User: The target is a bacterial polymerase nucleotidyl transferase domain-containing protein: MEQKEILEGLRVYKKRFSKQYGILDIGVFGSVARGDYDNESDVDIVVRLQKQDLFLLAGLKYDLEETFHRSIDIVAYRDTMNPFLKKRIDREAVYV
The starting design is an 81-residue minibinder: QESLEERIRRLYRNRREERRAKRENKRLIEENRDEFEALSEEDLERMLELIDLYIQWVEARKSGDRARARALYREMRRILQ

Backbone model:
Amino acid sequence: MEQKEILEGLRVYKKRFSKQYGILDIGVFGSVARGDYDNESDVDIVVRLQKQDLFLLAGLKYDLEETFHRSIDIVAYRDTMNPFLKKRIDREAVYV
Amino acid sequence: QESLEERIRRLYRNRREERRAKRENKRLIEENRDEFEALSEEDLERMLELIDLYIQWVEARKSGDRARARALYREMRRILQ
């Protein structure tokens, strides 16, 4: 699955569910964002949520794994997140 | 003052299942530790149930058992409601 297909799938997902789940923004980072992934790599997803909710975040992970049939690593973007991860996301992330 | 790790260990039936759950959900746990630590006992039990279902769901997908995978996914969504 190519980056373009992943981004389009995220765009469709955001459009359908952003109101229901309070998704302010969603994108990819890591190998998919850089274009240096393989078919077995996890897809690194970053999401900005209206309300921080652990069950919602888990549900998003499960929905996206069902949608893409790929392992998803998801993180909620927060000012207080791991600073090295935050910096990497700020540099790399491709939002839809 | 029981740590998150002690709470998780107490709620799992065995060490093998505990280690697999932690491995399969490493990013979720590590990047959201404060939120996990703040969960009530009831909500932690619910989250661990979801994680156990997720592990079974992944296994069903790997084995090509599509009917079981769909049933597990529906159960996961029901718990999230």
Where do they meet?

Model: The binder's second, third and fourth helices cover a target helix running from hydrophobic Leu54 and Phe55, past Tyr62, to acidic Glu65 and Glu66. The second also reaches the target's Asp73 to Ala76 strand and nearby Arg78. All structures here are modelled, and all binding effects are computed from them rather than measured.

User: With the starting binder as our working design, is it true that p.Glu35Pro leaves binding unaffected?

Model: No, predicted binding drops sharply. Binder Glu35 rests against target Leu54 and forms a salt bridge with Arg78. Proline removes that charge and probably disrupts the helix, though the variant cannot be placed reliably.

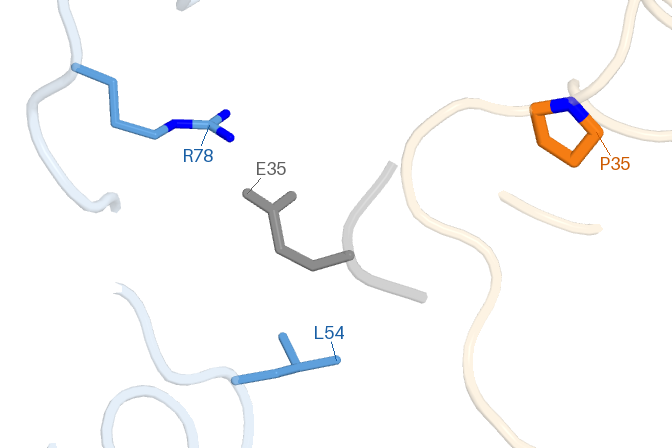
p.Glu35Pro is overlaid on the earlier pose, with the old side chain gray, the new orange, and target Leu54 and Arg78 blue. Dashes in these pictures mark polar contacts in a single prediction; the text goes by what most predictions agree on, which may be fewer bonds.

User: Would p.Arg61Lys with p.Met76Phe bind any differently?

Model: Yes, more weakly, by prediction. Binder position 61 switches its salt bridge from target Glu65 to Glu66. Binder Phe76 keeps target Tyr62 and adds Gly59, but binder Trp57 and Tyr73 lose that tyrosine. Either mutation could be responsible.

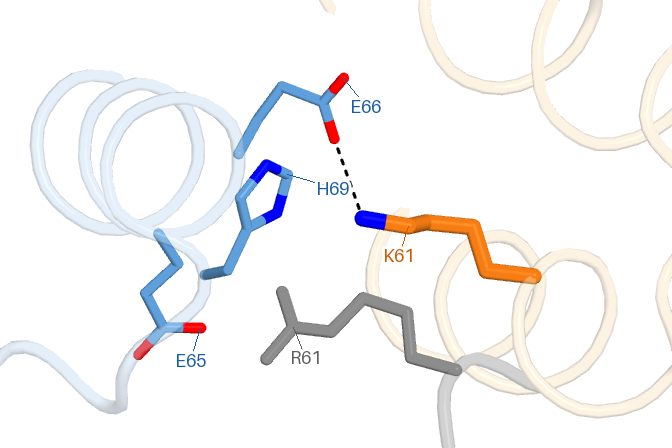
p.Arg61Lys appears with target Glu65, Glu66 and His69.

User: Does p.Glu24Val with p.Met47Leu reduce affinity?

Model: Yes, computed affinity decreases. Binder position 24 has no stable contact either way, and Leu47, like methionine, meets target Leu54 and Phe55. Binder Leu50 slips off Phe55, which may contribute.

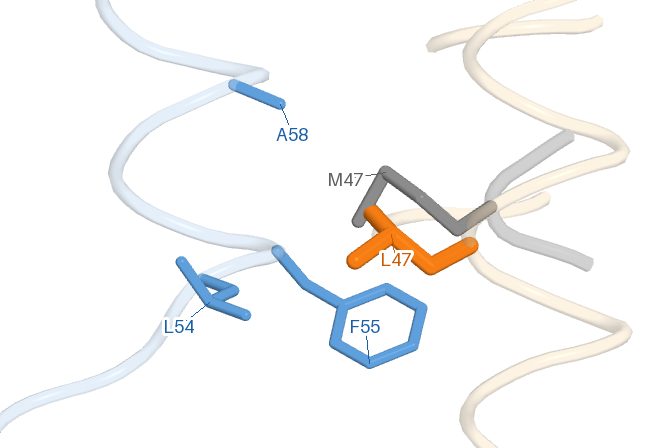
p.Met47Leu appears with target Leu54, Phe55 and Ala58.

User: Does p.Asn25Met strengthen the binder's hold?

Model: No, modelled binding weakens. The asparagine only grazes target Lys61, and methionine finds no lasting partner. The cost may be indirect: binder Trp57 loses target Tyr62 and binder Arg61 its salt bridge to target Glu65, although binder Asp34 gains one to target Arg78.

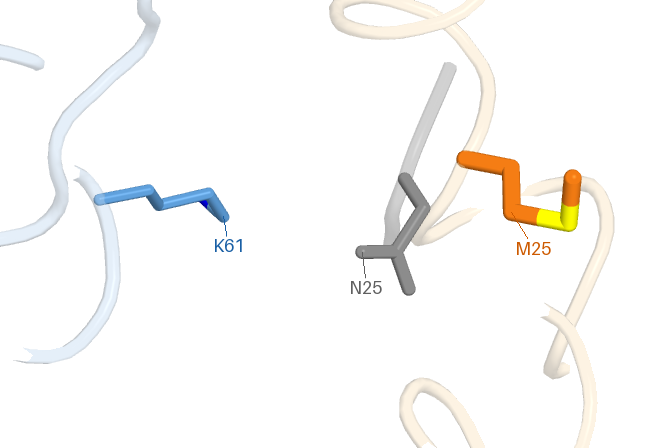
p.Asn25Met is shown beside target Lys61.

User: Is p.Leu28Phe something I'd regret ordering?

Model: No, it improves predicted binding. On the second helix, leucine touches only target Leu57, whereas phenylalanine also reaches Leu54, Ala58, Lys61 and Ile74, apparently filling space between the target's helix and strand. Binder Asn32 also gains hydrogen bonds to that strand's backbone. The working design takes Phe28.

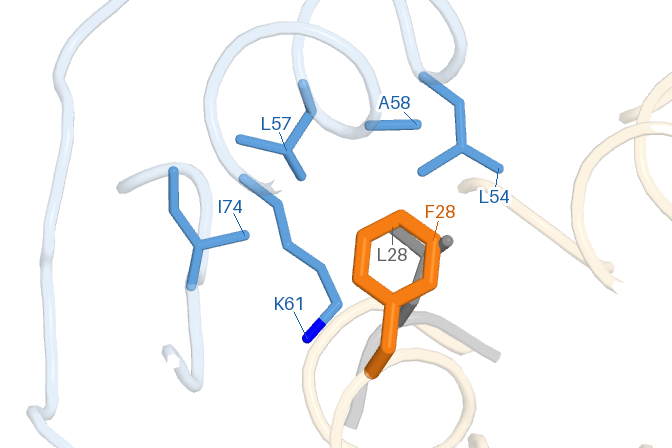
p.Leu28Phe sits among target Leu54, Leu57, Ala58, Lys61 and Ile74.

User: Is it true that p.Glu31Asn would leave binding unaffected?

Model: No, binding is expected to rise. Both side chains lie against target Val75 and Leu85, but glutamate puts a negative charge near target Asp44. Neutral asparagine plausibly relieves that repulsion, and it makes a backbone hydrogen bond with target Arg78. Asn31 is kept.

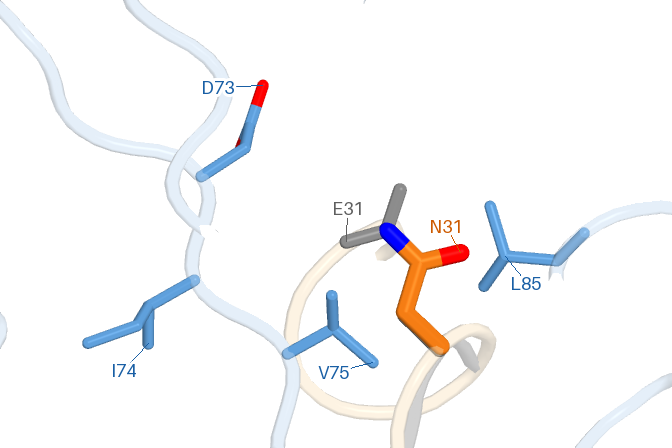
p.Glu31Asn appears with target Asp73, Ile74, Val75 and Leu85.

User: Would p.Glu35Met with p.Tyr73Phe bind differently from the working design?

Model: Yes, more strongly, by prediction. Binder Met35 retains target Leu54 and Arg78 and adds Gln52, Asp53 and Ala76, a surface that may suit a flexible, nonpolar chain. Binder Phe73 gives up tyrosine's hydrogen bond to target Asp63 and lies against Tyr62 and Glu66. Both mutations carry forward, with their contributions unresolved.

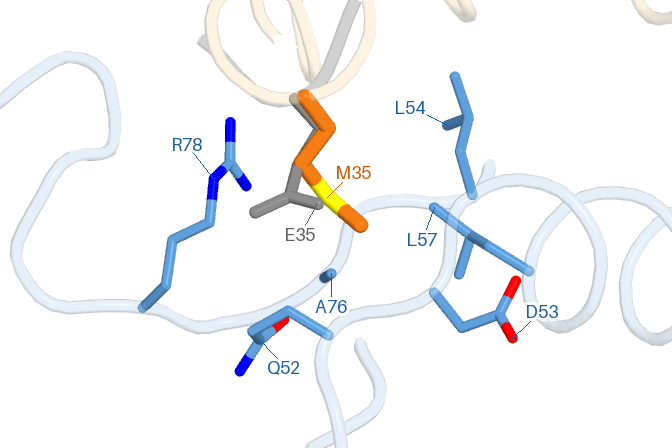
p.Glu35Met is shown with target Gln52, Asp53, Leu54, Ala76 and Arg78.

User: Does p.Asn31Ile with p.Met76Ala reduce affinity?

Model: Yes, predicted affinity falls steeply. Binder Ile31 keeps asparagine's contacts and adds target Asp73, while binder Ala76 still meets target Tyr62. Binder Phe28 loses target Leu54. A greasy group beside an aspartate, or a smaller one against the tyrosine, could be costly, but the contacts hardly explain so large a drop.

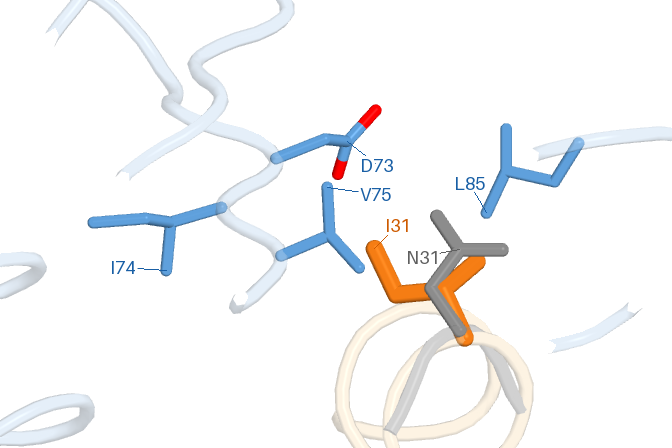
p.Asn31Ile appears with target Asp73, Ile74, Val75 and Leu85.

User: Does p.Arg46Lys with p.Phe73Met tighten the hold?

Model: No, computed binding stays roughly where it is. Binder Lys46 leans on target Phe55 as arginine does. Binder Met73 only brushes target Tyr62 and Glu66, perhaps offset by a new salt bridge from binder Arg77 to that glutamate. Neither mutation is kept.

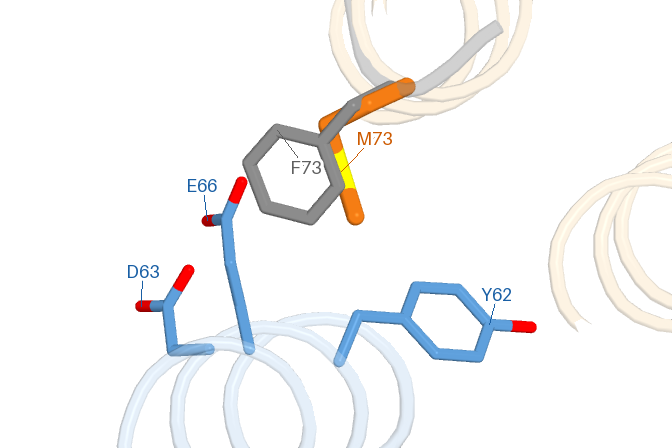
p.Phe73Met appears with target Tyr62, Asp63 and Glu66.

User: Would I regret ordering p.Ser3Thr with p.Arg33Tyr?

Model: Not really; predicted binding is essentially unchanged. Binder position 3, in a loop, has no regular partner, and position 33 only skims target Arg78 with either side chain.

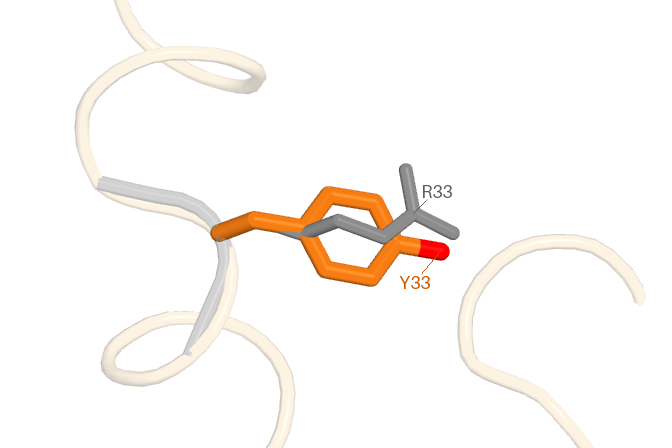
p.Arg33Tyr is shown with no target residue near enough to draw.

User: Is it true that p.Arg77Lys makes no difference to binding?

Model: Yes, essentially none is predicted. In the working design, Arg77 has no persistent contact. Lysine forms a salt bridge with target Asp63, but such pairs often gain little when water competes for both charges.

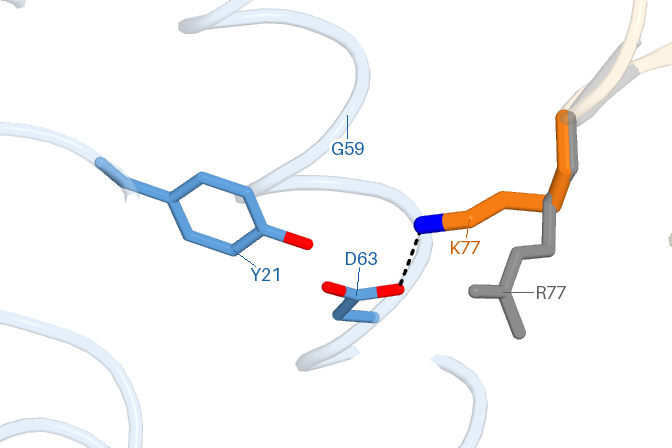
p.Arg77Lys appears with target Tyr21, Gly59 and Asp63.

User: Would p.Leu80Ala bind any differently?

Model: No, modelled binding is much the same. The leucine, near the binder's end, covers target Phe55 and Gly59, which alanine scarcely reaches. Binder Ile79 and Arg77 pick up those contacts, possibly compensating.

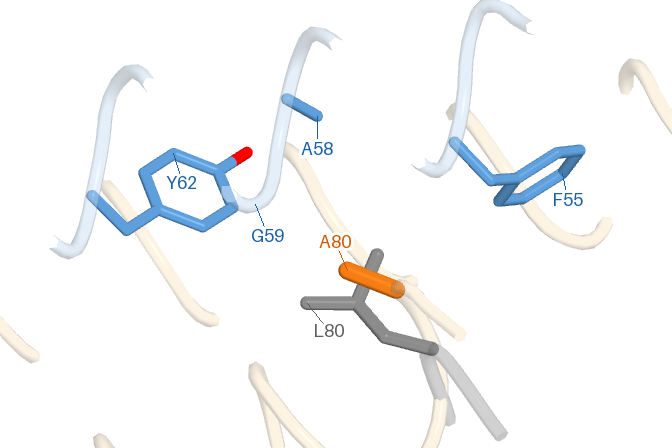
p.Leu80Ala is shown with target Phe55, Ala58, Gly59 and Tyr62.

User: Does p.Tyr54Lys with p.Met76Phe lower affinity?

Model: Yes, expected affinity decreases. Binder Tyr54 lies across target Lys61, Tyr62 and Glu65, hydrogen bonding to the last. Lysine keeps Tyr62 and forms salt bridges with target Glu65 and Glu66, which may not replace the ring's broad packing. Binder Phe76 still meets Tyr62, but this is its second weaker variant, so it may share the blame.

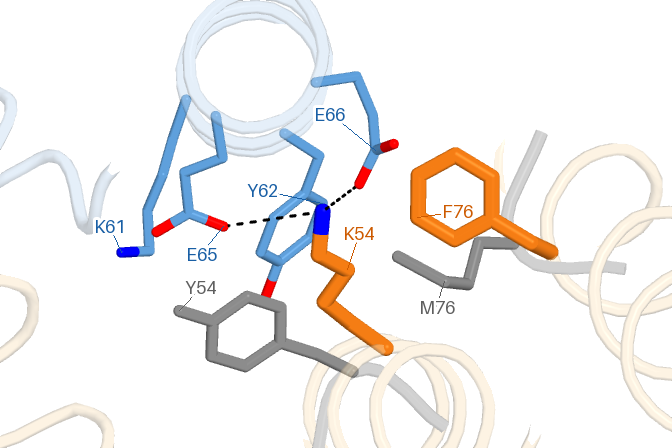
p.Tyr54Lys and p.Met76Phe appear with target Lys61, Tyr62, Glu65 and Glu66.

User: Does p.Asn14Gly with p.Leu80Ala strengthen binding?

Model: No, predicted binding stays about level. Binder loop position 14 makes no stable contact before or after. Alanine again pulls back from target Phe55 and Gly59, and binder Ile79 again settles onto Phe55.

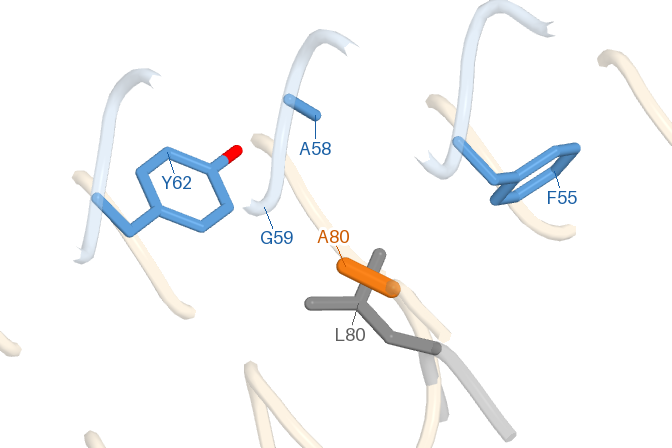
This variant's p.Leu80Ala appears with target Phe55, Ala58, Gly59 and Tyr62.

User: Is p.Leu48Val an order I'd regret?

Model: Not really; computed binding holds steady. Although this position is on the binder's third helix, neither side chain consistently engages the target.

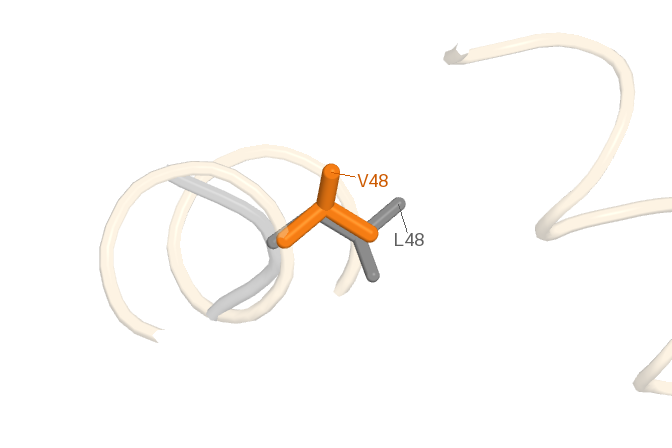
p.Leu48Val is shown with no target residue in drawing range.

User: Is it true that p.Ile51Tyr with p.Arg61Thr leaves binding unaffected?

Model: No, binding is predicted to drop. Binder Arg61 hydrogen bonds to target His69 and the backbone of Glu65, and the shorter threonine loses both. Binder position 51 only grazes target Tyr62 either way. Lost reach seems the likelier cause, though the pairing leaves that open.

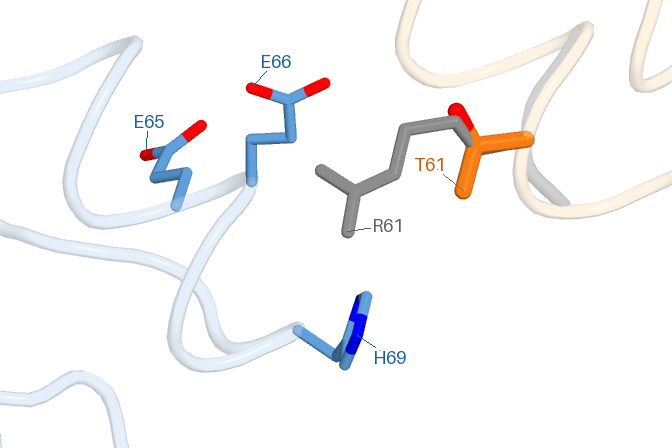
p.Arg61Thr appears with target Glu65, Glu66 and His69.

User: Would p.Met47Leu with p.Leu50Phe bind differently from the working design?

Model: Yes, far more weakly in the predictions. Binder Leu47 keeps target Leu54 and Phe55, but binder position 50 trades target Tyr62 for Ala58. Further along, binder Trp57 loses target Glu65 and binder Arg61 loses both hydrogen bonds, suggesting a displaced third helix. Leu47 also features in an earlier weaker variant, so the ring cannot be singled out.

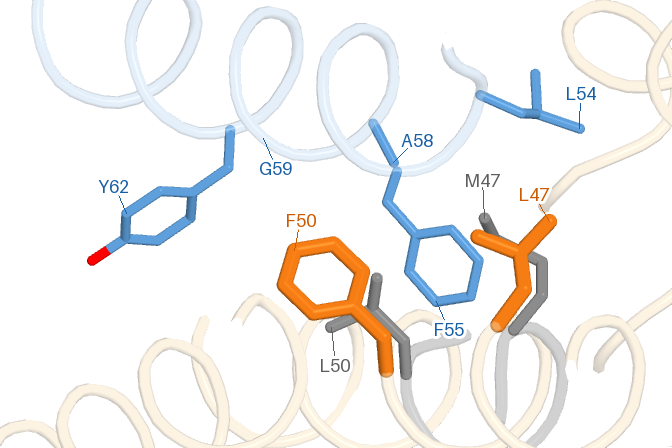
p.Met47Leu and p.Leu50Phe appear with target Leu54, Phe55, Ala58, Gly59 and Tyr62.

User: Does p.Phe28Met reduce affinity?

Model: Yes, modelled affinity decreases. Methionine keeps target Leu57, Ala58 and Ile74 but misses Leu54 and Lys61, and binder Asn32 loses target Val75. Like leucine, it seems to fill this space less fully than the ring does.

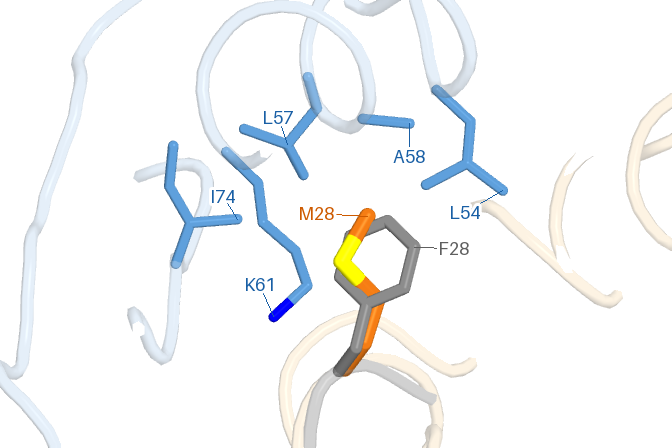
p.Phe28Met sits among target Leu54, Leu57, Ala58, Lys61 and Ile74.

User: Which design comes out best overall?

Model: The one carrying p.Leu28Phe, p.Glu31Asn, p.Glu35Met and p.Tyr73Phe. Its interface is confidently modelled, and it is predicted to bind far better than the start.

Its sequence is: QESLEERIRRLYRNRREERRAKRENKRFIENNRDMFEALSEEDLERMLELIDLYIQWVEARKSGDRARARALFREMRRILQ

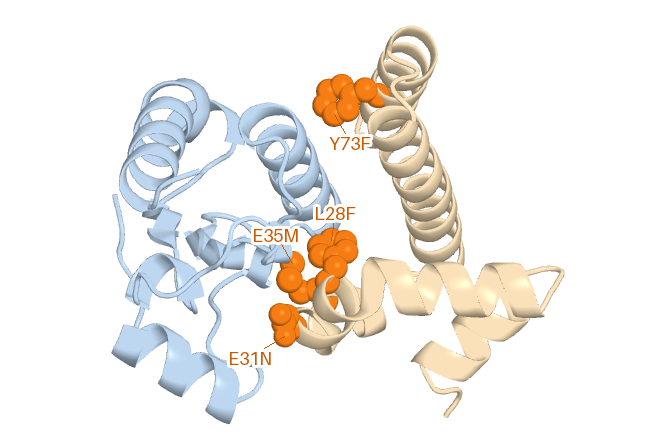
The whole complex shows the target pale blue, the binder pale orange, and the changed side chains as orange spheres.

User: What does this target want from a binder?

Model: On the binder's second helix, the predictions favor an aromatic ring at 28, between the target's helix and strand, and a neutral polar residue at 31, near target Asp44. Single mutations support both. Methionine at 35 and phenylalanine at 73 are favored as a pair, while binder Asn32 hydrogen bonds to the strand's backbone.

Along the target helix, they favor keeping nonpolar binder Met47 against target Leu54 and Phe55, binder Leu50, Tyr54 and Met76 around target Tyr62, and the long binder Arg61 reaching target Glu65 and His69. That evidence comes from paired mutations, so it is less certain.

They argue against proline at binder position 35, an acid at 31, methionine at 25 or 28, and the combinations of Ile31 with Ala76 or Leu47 with Phe50. Binder positions 3, 14, 33, 46, 48, 77 and 80 tolerate the substitutions tried, and an extra salt bridge alone does not promise better predicted binding.